Q: What surface does this minibinder cover on its target, a bacterial SCP2 domain-containing protein?

The target sequence is MRVAVFPSDEWLRIYRDRINGSHEYREAALQWEGGIAFVFEAEPNKGVPDDLWAWMDLWHGECRDAHMIEPDGGAAAPYVIRAPYTRWKDVLHGDLDPVKGMMQGKLKLQGDLPTIIRYVRAANELVHLTMTVPTEFLDEAYAR

The starting binder is MSLKELEELRELLLDKFENFVKKKKKENGVSDDSNFGVLIKKFSDDEIDGMISYFEELRDLEYRIEEKAKAQ

Predicted starting complex, target first:
Amino acid sequence: MRVAVFPSDEWLRIYRDRINGSHEYREAALQWEGGIAFVFEAEPNKGVPDDLWAWMDLWHGECRDAHMIEPDGGAAAPYVIRAPYTRWKDVLHGDLDPVKGMMQGKLKLQGDLPTIIRYVRAANELVHLTMTVPTEFLDEAYAR
Amino acid sequence: MSLKELEELRELLLDKFENFVKKKKKENGVSDDSNFGVLIKKFSDDEIDGMISYFEELRDLEYRIEEKAKAQ
Repeated sequence: MRVAVFPSDEWLRIYRDRINGSHEYREAALQWEGGIAFVFEAEPNKGVPDDLWAWMDLWHGECRDAHMIEPDGGAAAPYVIRAPYTRWKDVLHGDLDPVKGMMQGKLKLQGDLPTIIRYVRAANELVHLTMTVPTEFLDEAYAR
Repeated sequence: MSLKELEELRELLLDKFENFVKKKKKENGVSDDSNFGVLIKKFSDDEIDGMISYFEELRDLEYRIEEKAKAQ
């Protein structure tokens, strides 16, 4: 089983495959239109010296593309979600609900929260699917 | 509660949340629905707690709907 570093192009490619293989996601997100940019804000002591950006093209129950992008490459996305790298790690560990985190300011959302909440089933499945990706976290690879 | 009743309750909660956010935007002159990060700074701690409570209720409701649907 191949382990991918979170975040990376390889990790996102595997995640895209998980999303596209999920009947639950396809059903819950069938009407969803809008790509999402994710920003893993810098934490230099964790091997993240600058902000990292990822893009996911979510459309009608499918992920049509997913990869790392240049900083600011996704700034015009309909949804941009920013948080420090370690907070994203908390999400993948199931220690932080990202929607609740947005309400608390723990994740910074550029986009329409009521629309996200209407698709809470899809959001829950996306979080679940991150936990199915064989993952090595960047800070743990750095510390080895 | 029946599956139909649970689904009706879900729509009620979603509408209530949407209307609350629309009201906050109107009250604070925020015209752009695309930047919740600015809007959240206008919420009191009680309002944030209230939003979290509605979200938790919605999440519990989604679980109940899933369980009811499996039983059919």

A: It covers a hydrophobic patch formed by target Val99, Met103, Leu109, Leu113, Pro114, Ile117 and Val120, with charged residues such as Asp97, Lys100, Arg118 and Arg121 around it. The binder's first and third helices lie against target helices, while its second makes backbone hydrogen bonds to a strand at Leu109. All structures and binding outcomes here are computed estimates, and none has been measured.

Q: Round one changes binder Arg10 to Glu and Ile52 to Tyr. What happens?

A: A large loss of binding is predicted, so the starting design remains the running best. Arg10 only grazes target Arg121, whereas Ile52, in the third helix, nestles against target Lys100, Met103 and Gln104. Tyrosine may be too bulky there, but the variant cannot be placed reliably, and neither mutation is tested alone.

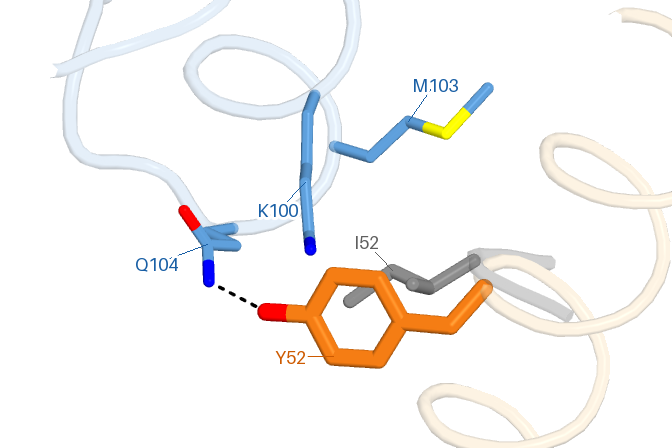
Ile52 to Tyr beside target Lys100, Met103 and Gln104, with the old side chain gray, the new one orange and target residues blue. Each close-up shows one of several predicted models, with close polar atoms joined by dashes; only those that persist from model to model count as bonds in the text.

Q: What about Phe36 to Met, Ile48 to Arg and Phe55 to Trp?

A: Predicted binding is essentially unchanged, and none is kept. In the second helix, Met36 preserves the contacts with target Leu109 and Leu113. Position 48 stays peripheral. In the third helix, Trp55 retains phenylalanine's packing against target Val99, Lys100, Met103 and Val120, reaches Ile117 and hydrogen bonds to Asp97, without a net benefit for the combination.

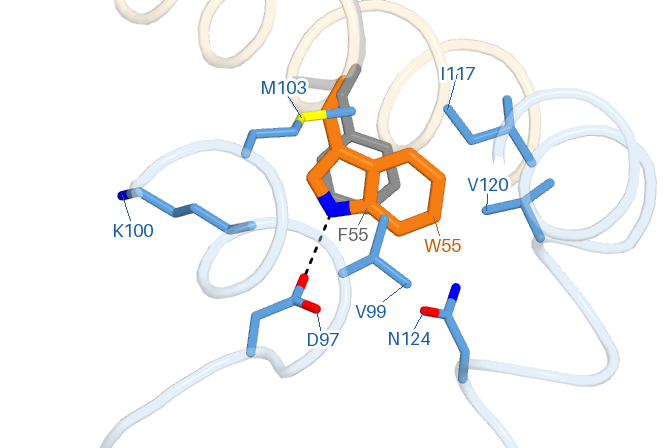
Phe55 to Trp among target Asp97, Val99, Lys100, Met103, Ile117 and Val120.

Q: And Glu56 to Ala with Leu58 to Glu, both in the third helix?

A: This pair is predicted to diminish binding sharply and is dropped. It removes Glu56's salt bridge to target Lys100 and puts a charge where leucine meets target Val120. Either could be costly, though no dependable bound structure emerges to show which.

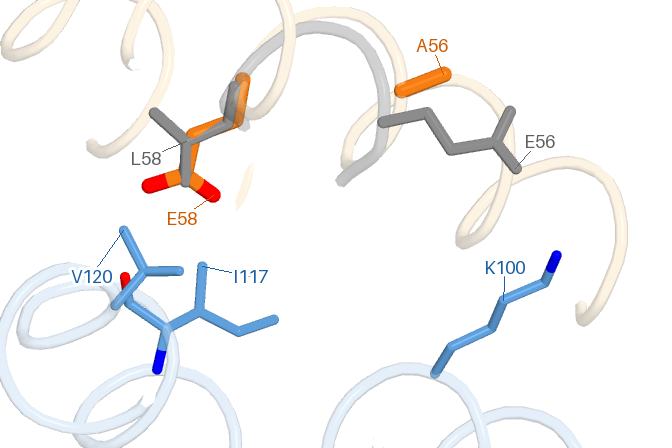
Leu58 to Glu and Glu56 to Ala, overlaid on the earlier pose near target Lys100, Ile117 and Val120.

Q: Round four combines Asp33 to Ala, Asn35 to His and Phe55 to Met. How does it fare?

A: It is expected to be a much weaker binder and is set aside. In the binder's loop, position 33 has no lasting contact either way, and His35 settles against target Gln110. Met55 loses target Val120, as does binder Glu62, although binder Arg59 gains contacts with Val120 and Asn124. Binder Phe17 also loses target Met103. Thinner hydrophobic packing is a plausible cause.

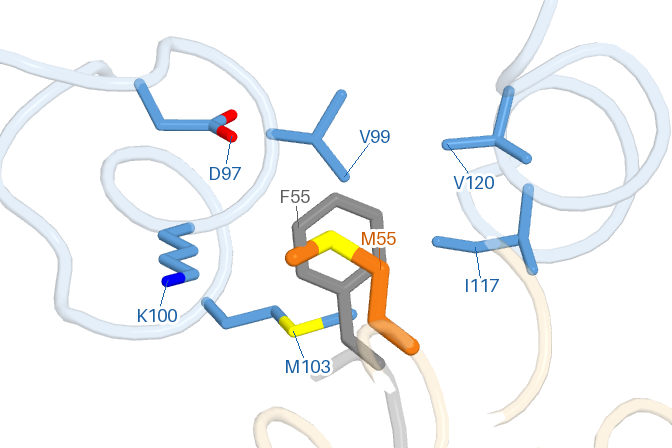
Phe55 to Met with target Val99, Lys100, Met103 and Val120.

Q: What does Leu14 to Met do alone?

A: It brings a large predicted loss, so leucine stays. Both side chains reach from the first helix to target Ile117 and Arg118, but with methionine, binder Phe17 loses target Met103. Leucine's branched shape may support the neighboring packing, though the contacts hardly explain so large an effect.

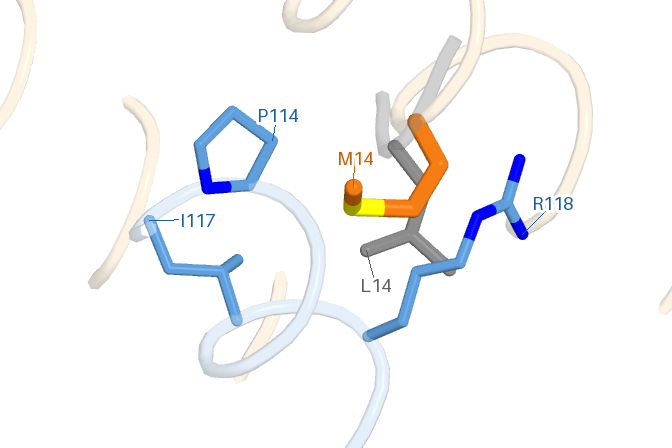
Leu14 to Met near target Pro114, Ile117 and Arg118.

Q: And Phe55 to Ala?

A: Predicted binding falls steeply, and the mutation is discarded. A methyl group cannot fill the ring's space among target Val99, Lys100, Met103 and Val120. The binder's placement becomes uncertain, suggesting that this ring is an anchor.

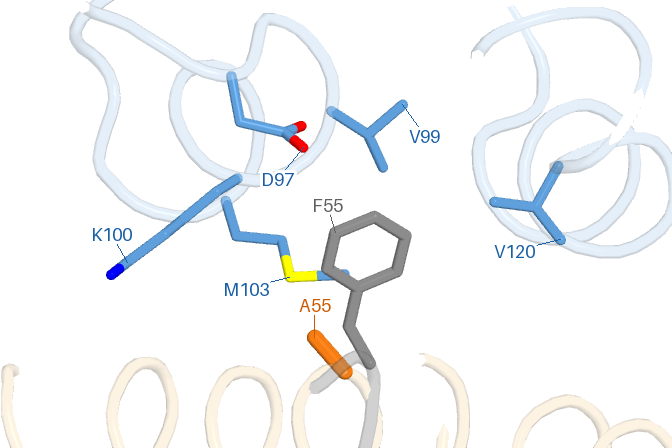
Phe55 to Ala, overlaid on the earlier pose by target Val99, Lys100, Met103 and Val120.

Q: How about Leu14 to Arg?

A: A far weaker binder is expected, so the running best stands. Arginine would bring a positive charge to leucine's place against target Ile117 and the positive Arg118. Repulsion and poorer packing are likely, although there is no trustworthy pose to inspect.

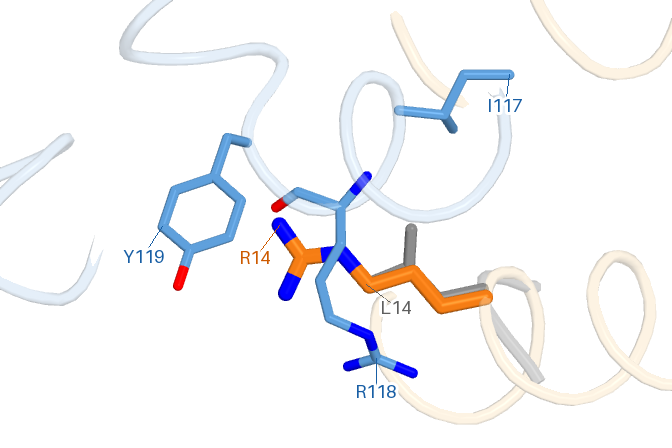
Leu14 to Arg, overlaid on the earlier pose beside target Ile117, Arg118 and Tyr119.

Q: Round eight makes Leu14 to Gly, Gly37 to Leu and Glu62 to Asp. What follows?

A: The predicted loss is severe, and none carries forward. Glycine removes the side chain touching target Ile117 and Arg118, leucine adds bulk where the backbone bonds to target Leu109, and aspartate shortens the reach toward target Val120 and Arg121. The complex is too uncertain to separate these effects.

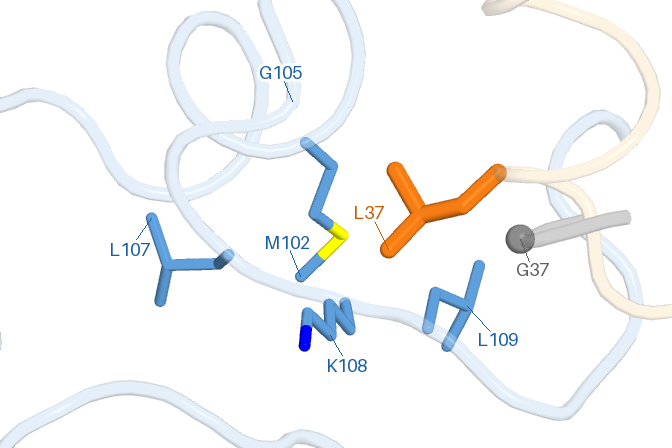
Gly37 to Leu near target Met102, Gly105, Lys108 and Leu109.

Q: What comes of Leu58 to Ile?

A: It is predicted to boost binding and becomes the running best. Residue 58 shifts its contact from target Val120 to Ile117, while binder Arg59 picks up Val120. Isoleucine is similarly hydrophobic but branches closer to the backbone, which may fit this spot better.

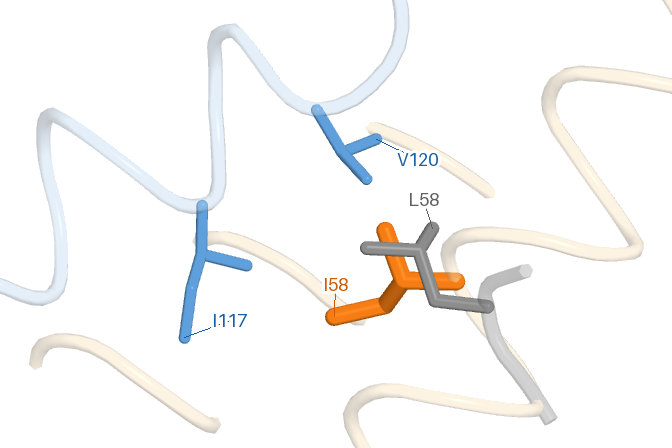
Leu58 to Ile with target Ile117 and Val120.

Q: On that design, what do Gly37 to His and Phe55 to Tyr do?

A: Together they give a predicted gain, and both are kept. His37 preserves the backbone pairing with target Leu109, adds a hydrogen bond to that residue's backbone and leans on Lys108. Tyr55 keeps the ring's hydrophobic contacts and hydrogen bonds to target Asp97. Each seems to add a polar contact without sacrificing packing, but their shares are unknown.

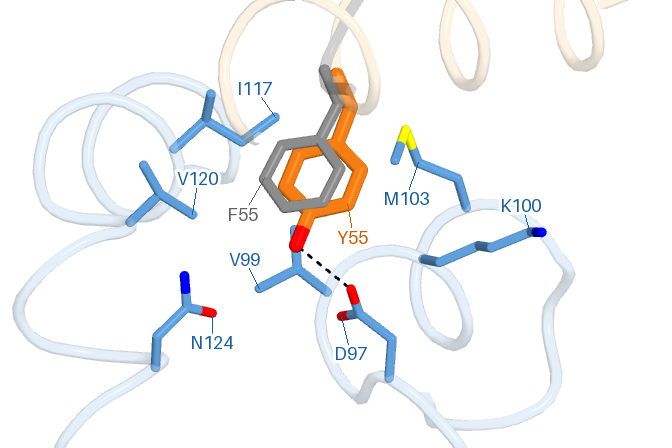
Phe55 to Tyr among target Asp97, Val99, Lys100, Met103, Ile117 and Val120.

Q: And Asp15 to Asn with Ile52 to Leu?

A: Binding is predicted to stay about level, so neither is adopted. Leu52 touches the same target residues as isoleucine. Neutral Asn15 gives up the salt bridge to target Arg118, and binder Arg59 comes near the like-charged target Lys100. That bridge appears dispensable, at least in this pairing.

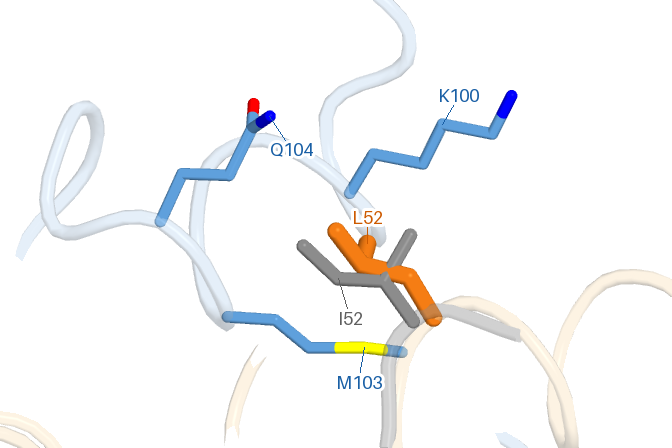
Ile52 to Leu beside target Lys100, Met103 and Gln104.

Q: Round twelve changes Val21 to Leu in the first helix. What is the result?

A: This is expected to be a weaker binder, and valine stays. Leucine still meets target Pro114, but salt bridges disappear from binder Asp15 to target Arg118 and from binder Lys25 to target Asp112. The longer side chain may nudge the helix out of position.

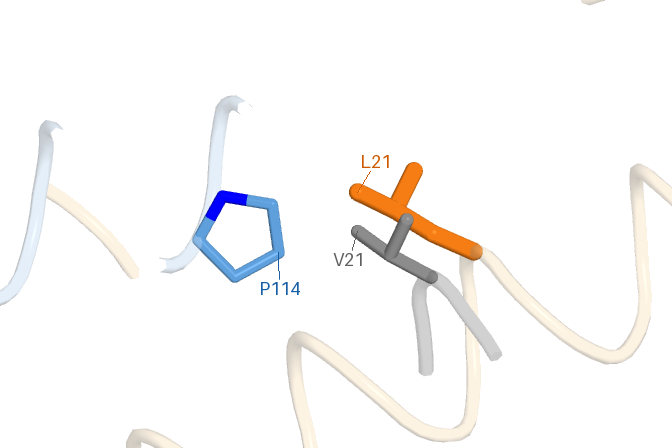
Val21 to Leu next to target Pro114.

Q: What about Glu56 to Tyr, Arg59 to Thr and Glu66 to Gln, along the third helix?

A: The set is predicted to boost binding and joins the running best. Tyr56 replaces a salt bridge to target Lys100 with packing and a hydrogen bond. Thr59 gives up the bridge to target Asp97 and only brushes Val120 and Asn124. Gln66 stays against target Arg121, trading a salt bridge for a hydrogen bond and removing a negative charge near target Glu24. Added packing and reduced repulsion may outweigh the lost bridges, though no single mutation can be credited.

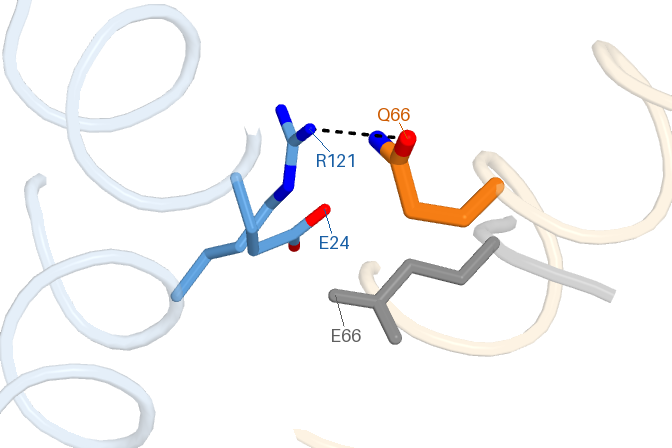
Glu66 to Gln with target Glu24 and Arg121.

Q: Does Met51 to Gln change anything?

A: Little difference in binding is predicted, and methionine is retained. The polar glutamine only skims target Met103, where methionine rests against it, while binder Glu62 gains contact with target Arg121. These shifts may be minor or may cancel.

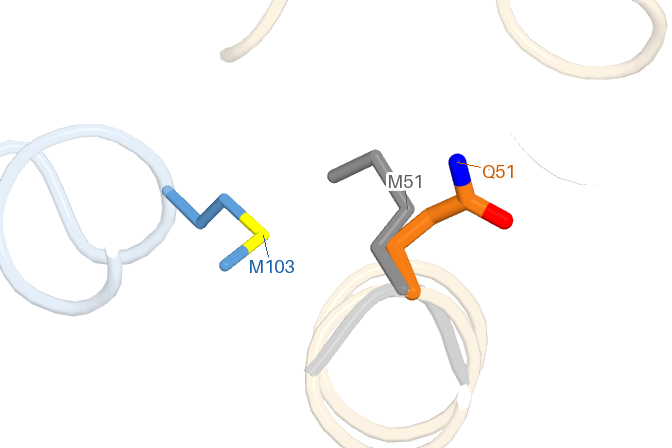
Met51 to Gln beside target Met103.

Q: And Glu18 to Asp?

A: Predicted binding holds steady, leaving the running best as it is. Both acidic side chains reach target Pro114 from the first helix, so the extra length seems unimportant. Binder Glu62 again picks up target Arg121.

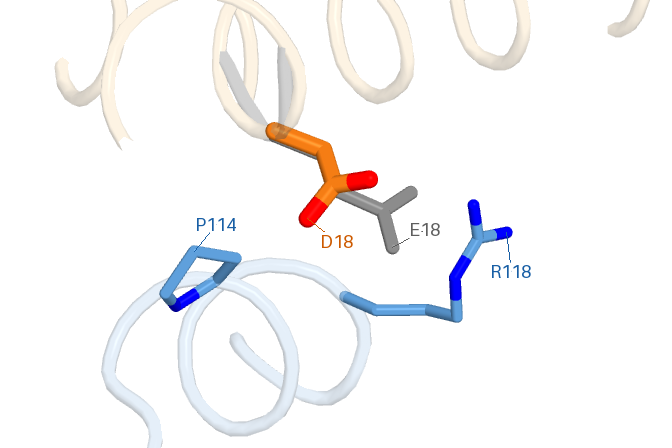
Glu18 to Asp near target Pro114 and Arg118.

Q: Round sixteen combines Ser34 to Thr, His37 to Tyr and Ile58 to Tyr. How does that go?

A: The combination is predicted to diminish binding and is not kept. Loop position 34 makes no stable contact. Tyr37 touches target Gly105 and Lys108 but lacks histidine's extra hydrogen bond to Leu109. Tyr58 spreads across target Ile117, Arg118 and Val120, and binder Thr59 and Glu62 gain contacts. However, binder Leu14, Asp15 and Ile40 lose target Ile117, Arg118 and Met103, respectively. The larger rings may displace useful packing.

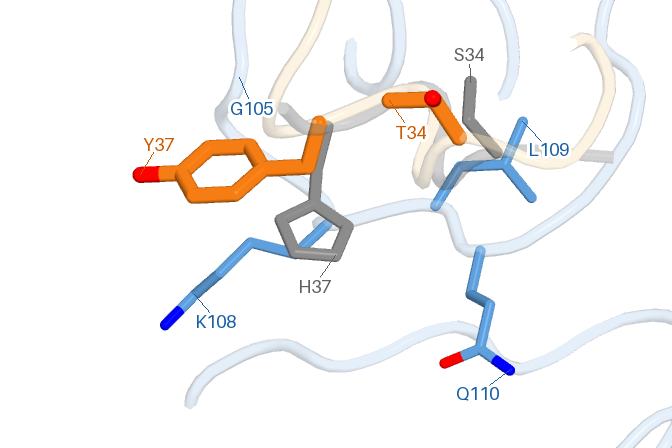
His37 to Tyr and Ser34 to Thr with target Gly105, Lys108, Leu109 and Gln110.

Q: What happens with Phe17 to Tyr?

A: There is a predicted loss, so phenylalanine stays. The first-helix ring keeps target Pro114 and Ile117 but loses Met103 and Leu113. A hydroxyl probably suits this nonpolar site poorly, unlike position 55, where target Asp97 offers a partner.

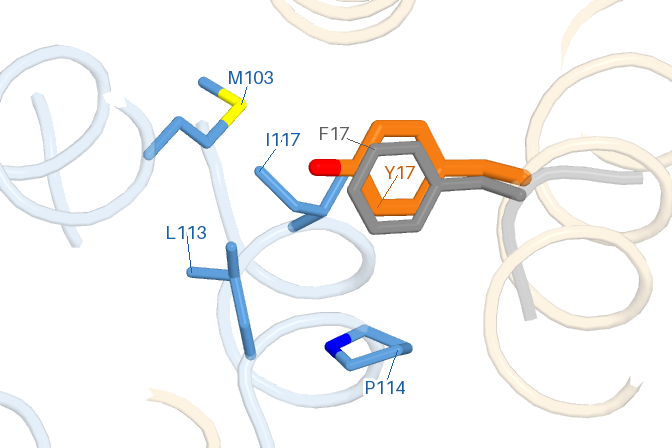
Phe17 to Tyr among target Met103, Leu113, Pro114 and Ile117.

Q: Which design is best overall?

A: The one from round thirteen, which is expected to be a much stronger binder than the start. It carries Gly37 to His, Phe55 to Tyr, Glu56 to Tyr, Leu58 to Ile, Arg59 to Thr and Glu66 to Gln.

Its sequence is MSLKELEELRELLLDKFENFVKKKKKENGVSDDSNFHVLIKKFSDDEIDGMISYYYEITDLEYRIQEKAKAQ

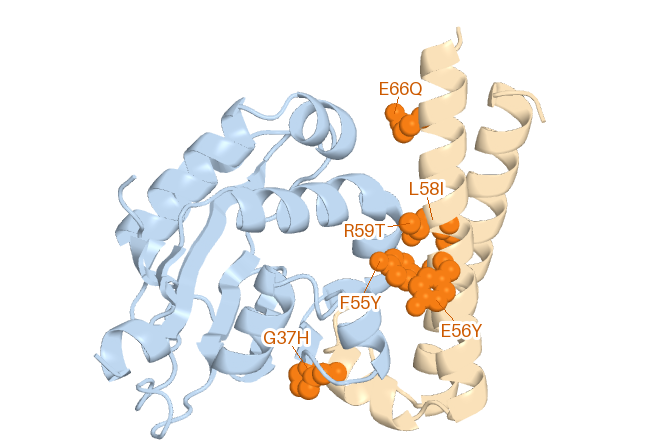
The final complex, with the target pale blue, the binder pale orange and side chains that differ from the start as orange spheres.

Q: So what does this target want from a binder?

A: The predictions favor closely fitted hydrophobic side chains at the center: binder Leu14 and Ile58 against target Ile117, Phe17 reaching target Met103 and Leu113, and Val21 on target Pro114. Binder position 55 favors an aromatic ring, and position 52 appears to accept isoleucine or leucine.

Around that center, they favor side chains that both pack and hydrogen bond: binder His37 at the target strand, Tyr55 at target Asp97, Tyr56 at target Lys100 and Gln66 at target Arg121, although this evidence comes from combined mutations. Binder positions 15, 18 and 51 tolerate the substitutions tried, and some salt bridges seem replaceable.

The predictions argue against replacing Leu14, removing the ring at 55, adding a hydroxyl at 17 or enlarging Val21. More tentatively, they also disfavor a charge at 58 and a bulky ring at 52 or 58.